# Reading an antibody interface on the chaperone NapD

A phenylalanine on a beta strand is the landmark of this site on NapD, a chaperone from unclassified Desulfobacteraceae. Beside the strand lie a helix rich in acidic residues and a loop near the protein's C-terminus. Here an antibody Fv was edited against that surface, with each mutant built on the running best and compared with it. All structures and all verdicts on binding came from computation, with nothing measured.

Target sequence: MPIGGFVVNAQPEFVNEVAGELSDIDDVEVYGFDEKGNIVAVIDSESSTIMEAQVKKIEGLDSVLTVGVAYLHAEDEVEKIENGELVIDNPFQNRKKH

Starting design: VH: EVQLQESGPSLVKPSQTLSLTCSVTGDSIIFKQWSWIRKFPGNKLEYMGYISFDGSAYYHPSLKSRISITRDTSKNQHYLQLSSVTTEDTATYYCANILQAYWGEGTLVTVSA VL: DIVLTQSPATLSVTPGDSVSLSCRASQSISKVLHWYQQKSHESPRLLIKYAKKSVSGIPSRFSGSGSGTDFTLSINSVETEDFGMYFCQQMKSLPYTFGGGTKLEIK

Folding the sequences together gives this model.
């Protein structure tokens, strides 16, 4: 099952409401937010098609300005991360690409 | 299962700095938001602040001049420092991930001469 | 700061009763209100998030309602394990604040 990390940018005054709306979407977990309106959301879905559908739902929410991809891992990459064979950087602190 | 555990001194003298550690097991702190909350005698709760996914922190305005919340992602820990304490800082201190409903057991800190 | 006023301060009931606890905000907090239970010598336990959303592992007898300034936590058929303190918390506006609590006690 693929997993993706996303930064959802919302209007700052609505960030907490948007976080609640995100948590209602299947396969979406909210990890945190800041006062600038950035929300970290992780989607762990059955397929890439389902993941794209969930991203579209998020993009359609009131007060959501943008949705950016922070990372995206296919099912085999997820197994490697869990086994320690692939190490990912924190994409939200200092973005680095592999 | 995710577990949070506060650690630090239970007794601190006035004017000193209160330092607490929250150790997180069963999950990584890197991508998440972590909070400190305290409960005063008399059952009054105060949200002290948080550290977010990018390492930025928010502090309650009444504490802003003397509070620091930091983290060490390699140790999977986050920290509270509260300087210049008085007896009014006597409370039970909790670390928490509010968004995911994880709370530590709490640690009573008494500020006394 | 947004003030949350909880009422009643104490609610005495018999197991099996159904009860409602009130939380009123000094200004609109939309739906960004959370309910906690705290028993003696325990940490707070999240019961309801965003006014009415269920939390995994919480019995279905707990439910929440309201939006704006008036919020209610309902407990359908109180059980002996439900006695303790109940707090509401707003996270709409910084600084985040808690209500003063309602004590649910055996009659």

Numbering is sequential along each chain. Antibody residues are marked VH or VL, and unmarked residues belong to the target. In the starting model, VH lay along the strand carrying that phenylalanine, F33, while VL faced the helix from N16 to D24.

## CDR-H1 and the C-terminal loop

The binder bearing VH F31N was predicted to outperform the starting design. The phenylalanine had rested against Y31, I88, P91 and F92. Asparagine kept only F92 from that group but formed a hydrogen bond to N90, and elsewhere VH Y50 came into contact with F33. A small polar partner for the N90 amide may suit this spot better than a broad ring. The edit was carried forward.

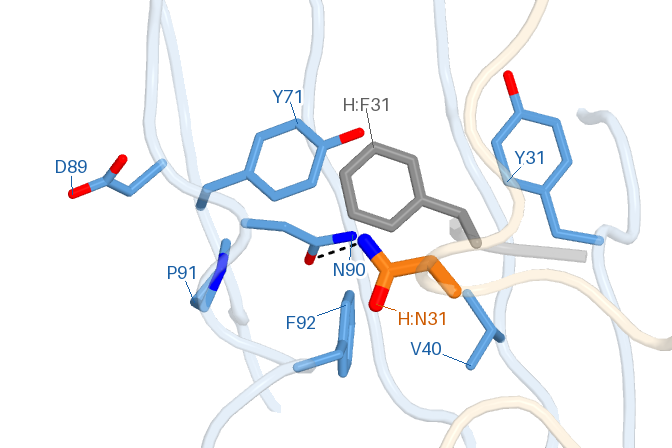
VH F31N near Y31, N90, P91 and F92, with the old side chain in gray, the new one in orange and target residues in blue. These views use one predicted model apiece and draw its polar contacts as dashes; only those that persist from model to model count as bonds in the text.

## Two tyrosines, in CDR-H2 and CDR-L2

After VH Y50V, the binder was predicted to hold the target more loosely than the running best did. The tyrosine had leaned on F33 and E35 and hydrogen-bonded to the latter. Valine, short and without a hydroxyl, made no lasting contact, and the bond from VH S52 to the F33 backbone also went. The edit was dropped.

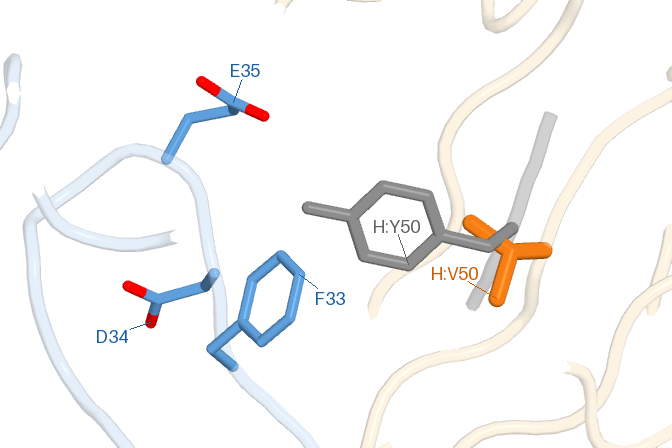
VH Y50V beside F33, D34 and E35.

Predicted binding under VL Y50N was impaired. This tyrosine had covered A19, G20 and S23 on the helix. Asparagine instead hydrogen-bonded to the G20 backbone and to D24, while across the interface VH Y50 lost its bond to E35. The new polar links apparently could not replace a ring lying over small helix residues, and the tyrosine stayed.

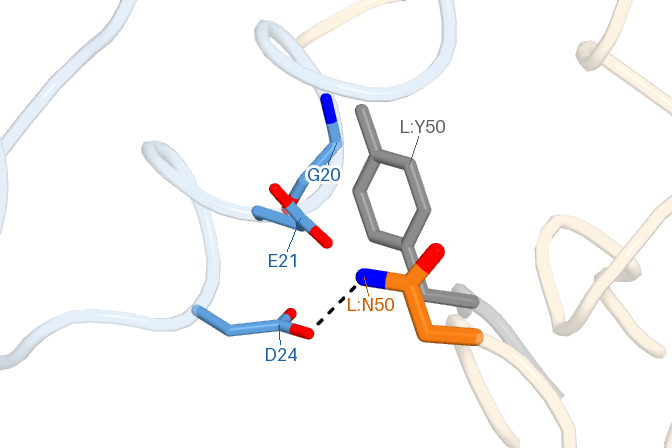
VL Y50N near G20, E21 and D24, with the old binder laid onto the new pose.

## The rim of CDR-H1

The mutant carrying VH I30V performed like the running best in the predictions. Isoleucine had no persistent target contact, whereas valine touched V87 and its neighbor VH N31 reached V87 and I88. Meanwhile, VH Q100 left Y31, and VL Y50 left A19 and S23. These gains and losses may have cancelled, and the edit was not kept.

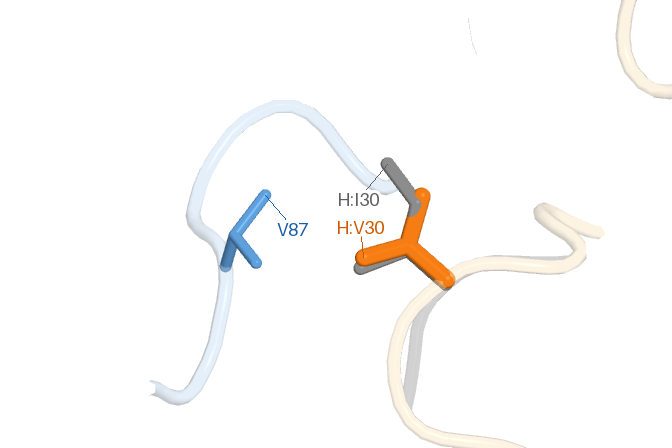
VH I30V near V87, with the old binder laid onto the new pose.

With VH N31Y, the modelled grip on the target was looser than that of the running best. Tyrosine spread over Y31, N90, P91 and F92, much as the original phenylalanine had spread along this loop, but gave up the hydrogen bond to N90. Both aromatics had now fared worse than asparagine, suggesting that this bond mattered more than added surface. Asparagine remained.

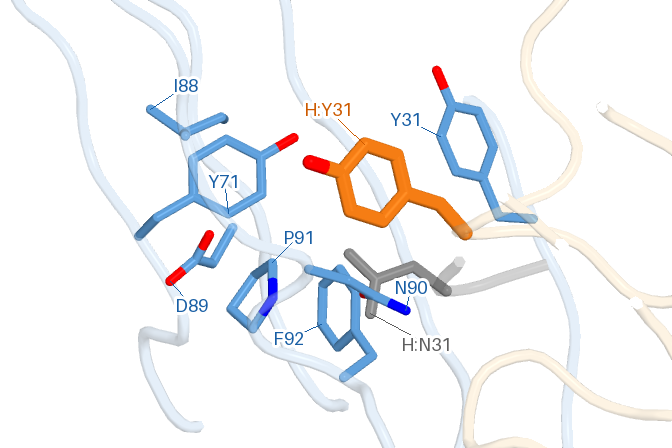
VH N31Y among Y31, I88, N90, P91 and F92.

Binding under VH I30A was computed to be impaired. Neither isoleucine nor alanine touched the target consistently, and the contacts lost elsewhere were the same ones lost with valine, so the contacts do not explain the result. Perhaps a branched side chain helps support CDR-H1. The edit was discarded.

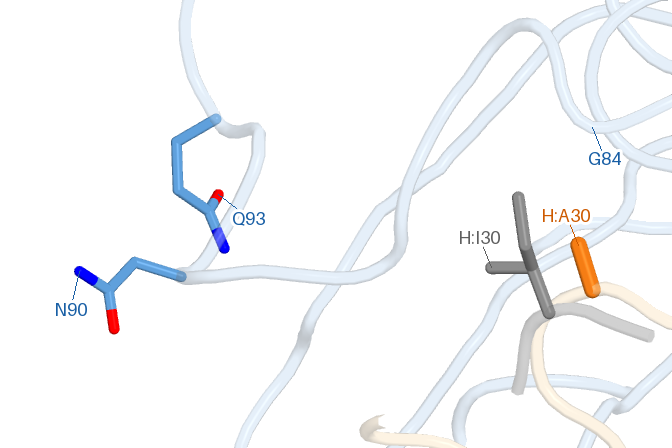
VH I30A with G84, N90 and Q93.

## The helix face

The binder bearing VL Y50G was predicted to underperform the running best by a wide margin. Removing the side chain erased its contacts with A19, G20 and S23, and the pose shifted. In VH, Y50 lost its bond to E35, F53 left N38 and Y58 left D34. Together with the asparagine mutant, this suggests that the ring helps seat the whole Fv, and it was retained.

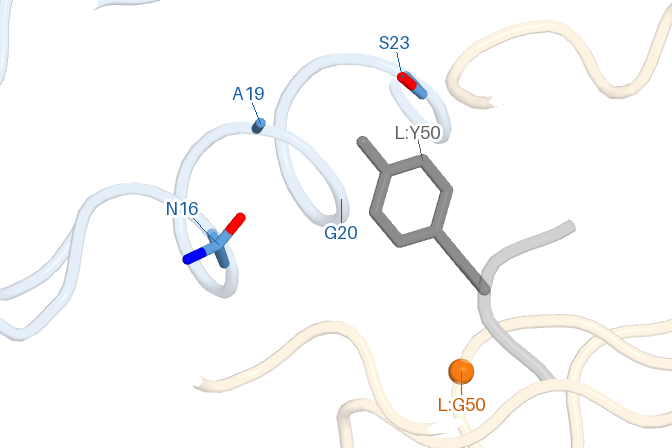
VL Y50G over N16, A19, G20 and S23.

## The strand around F33

After VH S52T, the binder was expected to hold on more tightly than the running best did. Serine had hydrogen-bonded to the F33 backbone, and threonine preserved that bond while adding nonpolar contact with the same residue. Its extra methyl group plausibly improved the fit, although some contacts disappeared elsewhere, including one between VH Q100 and Y31. This mutant became the running best.

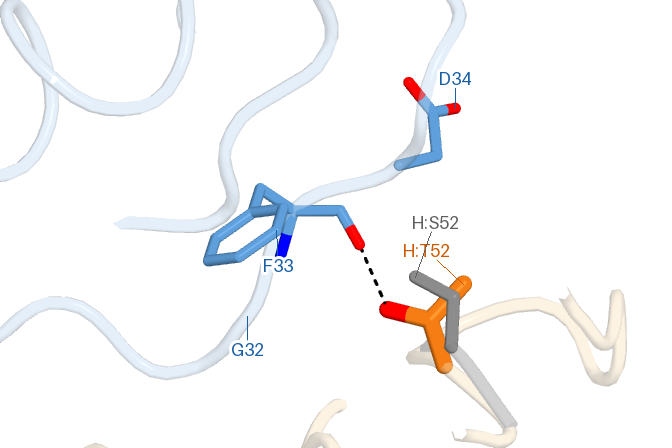
VH S52T next to G32, F33 and D34.

Modelled binding under VH F53L was impaired. The phenylalanine had spanned G32, F33, D34, N38 and V40. Leucine kept G32, F33 and V40 and picked up F92, but no longer met D34 or N38, and VH Y50 came away from F33. Because glycine has no side chain, G32 probably leaves a shallow space that a flat ring covers better. Phenylalanine stayed.

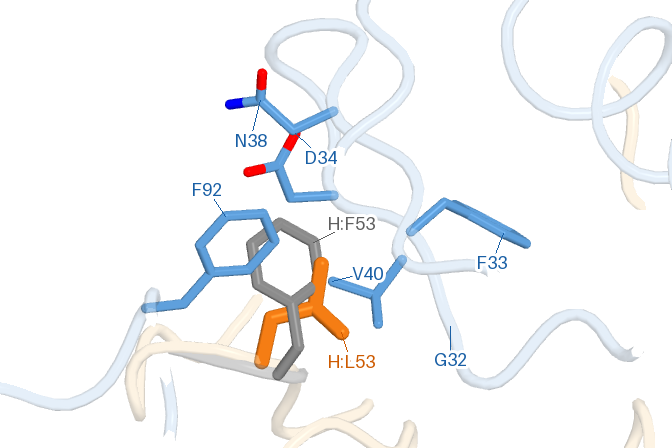
VH F53L among G32, F33, D34, N38, V40 and F92, with the old binder laid onto the new pose.

The binder bearing VH Q33W fell far short of the running best in the predictions. Glutamine had hydrogen-bonded to the F33 backbone, and its own backbone had paired with that of Y31. Tryptophan touched G32, F33 and V40 but made neither bond, and VH T52 also lost its bond to F33. The bulky indole likely disrupted the close approach that backbone bonding requires. The edit was dropped.

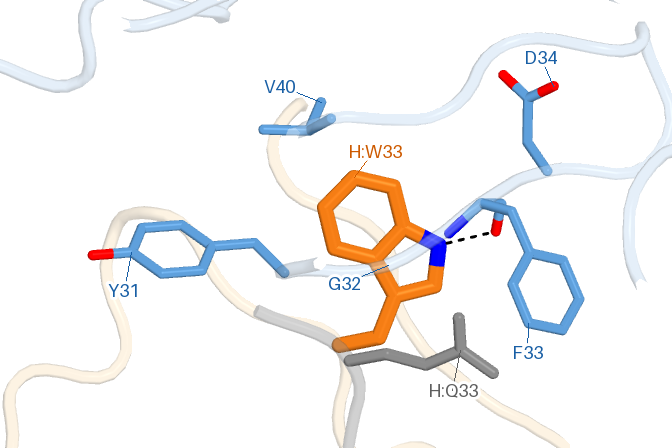
VH Q33W against Y31, G32, F33, D34 and V40, with the old binder laid onto the new pose.

## CDR-L1 and the start of the helix

After VL V32T, the predicted hold on the target was about as tight as that of the running best. Both side chains sat against N16 and E17, and nothing changed elsewhere. Threonine has nearly the shape of valine, and its hydroxyl found no hydrogen-bond partner on the target, which may explain the tie. Valine was kept.

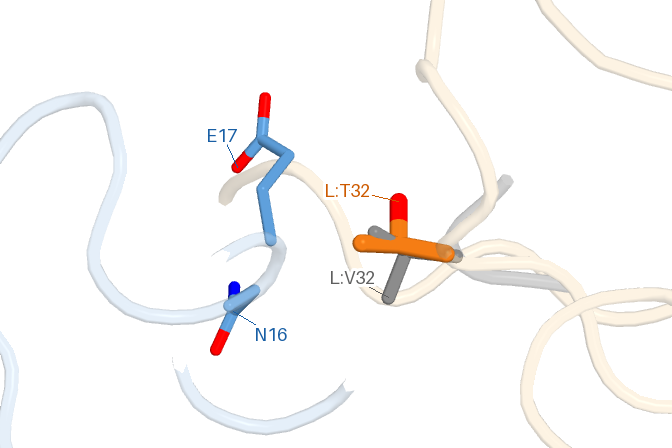
VL V32T beside N16 and E17.

## CDR-H3 between strand and helix

Binding under VH L99F was predicted to improve. Leucine had touched G32 and F33, whereas phenylalanine reached A19 and S23 on the helix and V30 on the strand. VH I98 took up contact with G32, and VH K32 formed a salt bridge with E29, though E29 lost its bond to VH Q100 and now lay near the like-charged VH D27. The ring seems to have filled the junction of helix and strand while its neighbors rearranged. The edit was carried forward.

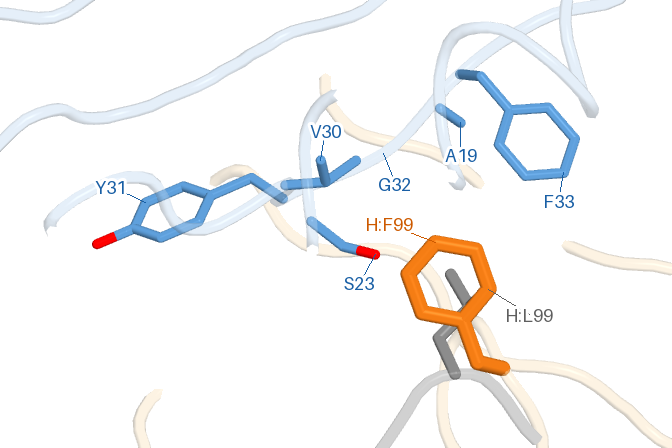
VH L99F among A19, S23, V30, G32 and F33.

## The CDR-H2 side of the strand

The binder bearing VH F53I was predicted to do far worse than the running best. Like leucine, isoleucine retained G32, F33 and V40 but lost D34 and N38. The salt bridge from VH K32 to E29 also broke, and VH D54 came close to D34, placing negative charges together. Neither aliphatic residue appeared able to match the ring's reach, so phenylalanine remained.

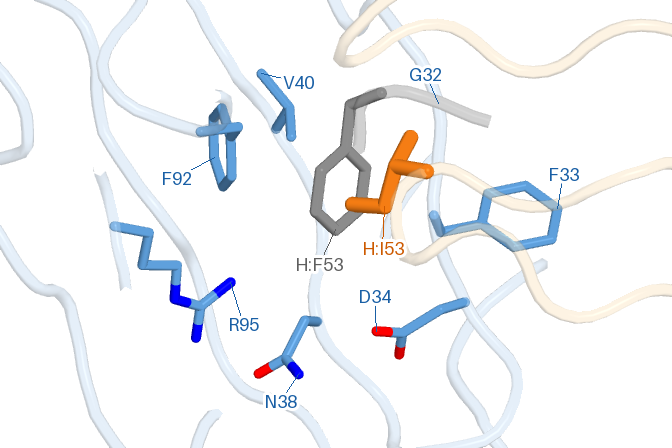
VH F53I near G32, F33, D34, N38, V40 and F92.

After VH Y50L, the computed hold was much looser than that of the running best. Leucine kept neither the tyrosine's contact with F33 nor its hydrogen bond to E35. VH T52 lost its backbone partner, and VH F53 withdrew from D34 and N38. As with valine, a nonpolar side chain alone seemed insufficient, though these mutants cannot separate the value of the ring from that of its hydroxyl. The edit was discarded.

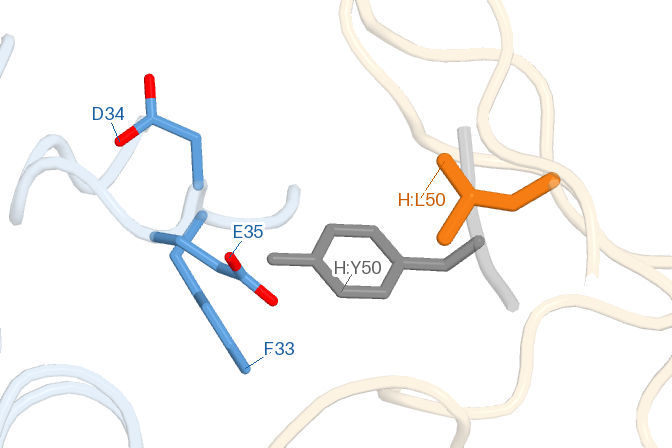
VH Y50L beside F33, D34 and E35.

## The edges of the site

Predicted binding under VL K53H was preserved. Lysine had formed a salt bridge with D24, and histidine replaced it with a hydrogen bond to the same residue, while VL S30 gained contact with E17. A polar partner for D24 may be enough here, even without a full positive charge. Lysine stayed in the running best.

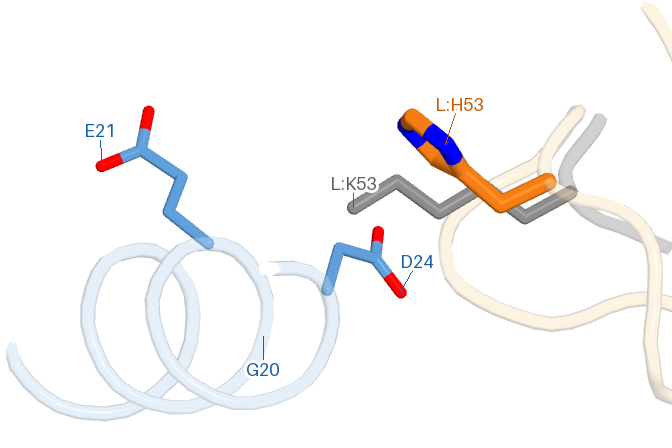
VL K53H near G20, E21 and D24.

The binder bearing VH I30V, now in the background containing VH T52 and VH F99, was again predicted to perform like the running best. This time isoleucine had touched N90, valine made no lasting contact, and VH N31 lost touch with F92. Those peripheral contacts apparently counted for little, and the edit was not adopted.

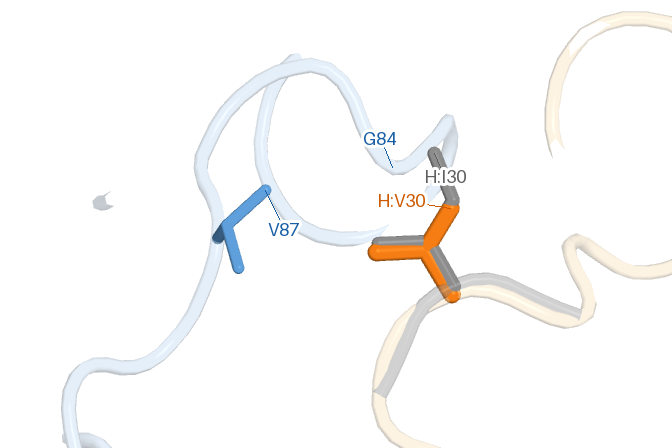
VH I30V with G84 and V87, with the old binder laid onto the new pose.

## What the target wants

The best design combined VH F31N, VH S52T and VH L99F. It was predicted to bind far better than the starting design, with a confidently modelled interface.

Final design: VH: EVQLQESGPSLVKPSQTLSLTCSVTGDSIINKQWSWIRKFPGNKLEYMGYITFDGSAYYHPSLKSRISITRDTSKNQHYLQLSSVTTEDTATYYCANIFQAYWGEGTLVTVSA VL: DIVLTQSPATLSVTPGDSVSLSCRASQSISKVLHWYQQKSHESPRLLIKYAKKSVSGIPSRFSGSGSGTDFTLSINSVETEDFGMYFCQQMKSLPYTFGGGTKLEIK

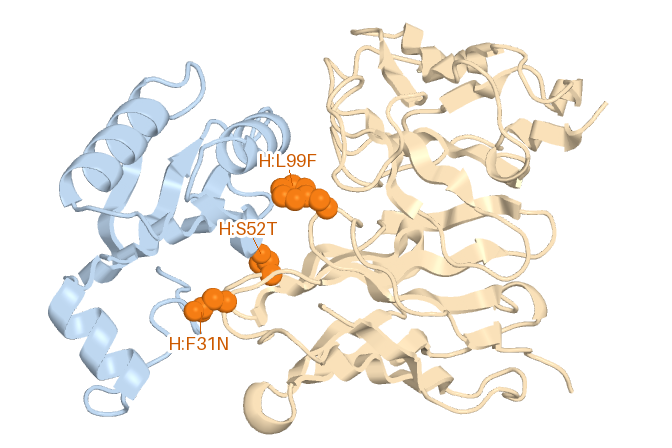
The whole final complex, with the target in pale blue, the binder in pale orange and the side chains changed by VH F31N, VH S52T and VH L99F as orange spheres.

The predictions favor a binder that hydrogen-bonds to the strand backbone at Y31 and F33, using VH Q33 and VH T52, and surrounds those bonds with aromatic rings. VH Y50 meets F33 and E35, VH F53 spans G32 to V40, VH F99 bridges strand and helix, and VL Y50 lies over G20. At the C-terminal loop, they favor a small amide at VH 31 that can bond to N90.

The margins look more tolerant, accepting isoleucine or valine at VH 30, valine or threonine at VL 32, and lysine or histidine at VL 53. The predictions argue against replacing the interface rings with smaller residues, trimming VH 30 to alanine, or putting an aromatic at VH 31 or tryptophan at VH 33, where hydrogen bonds appear to be worth more than bulk.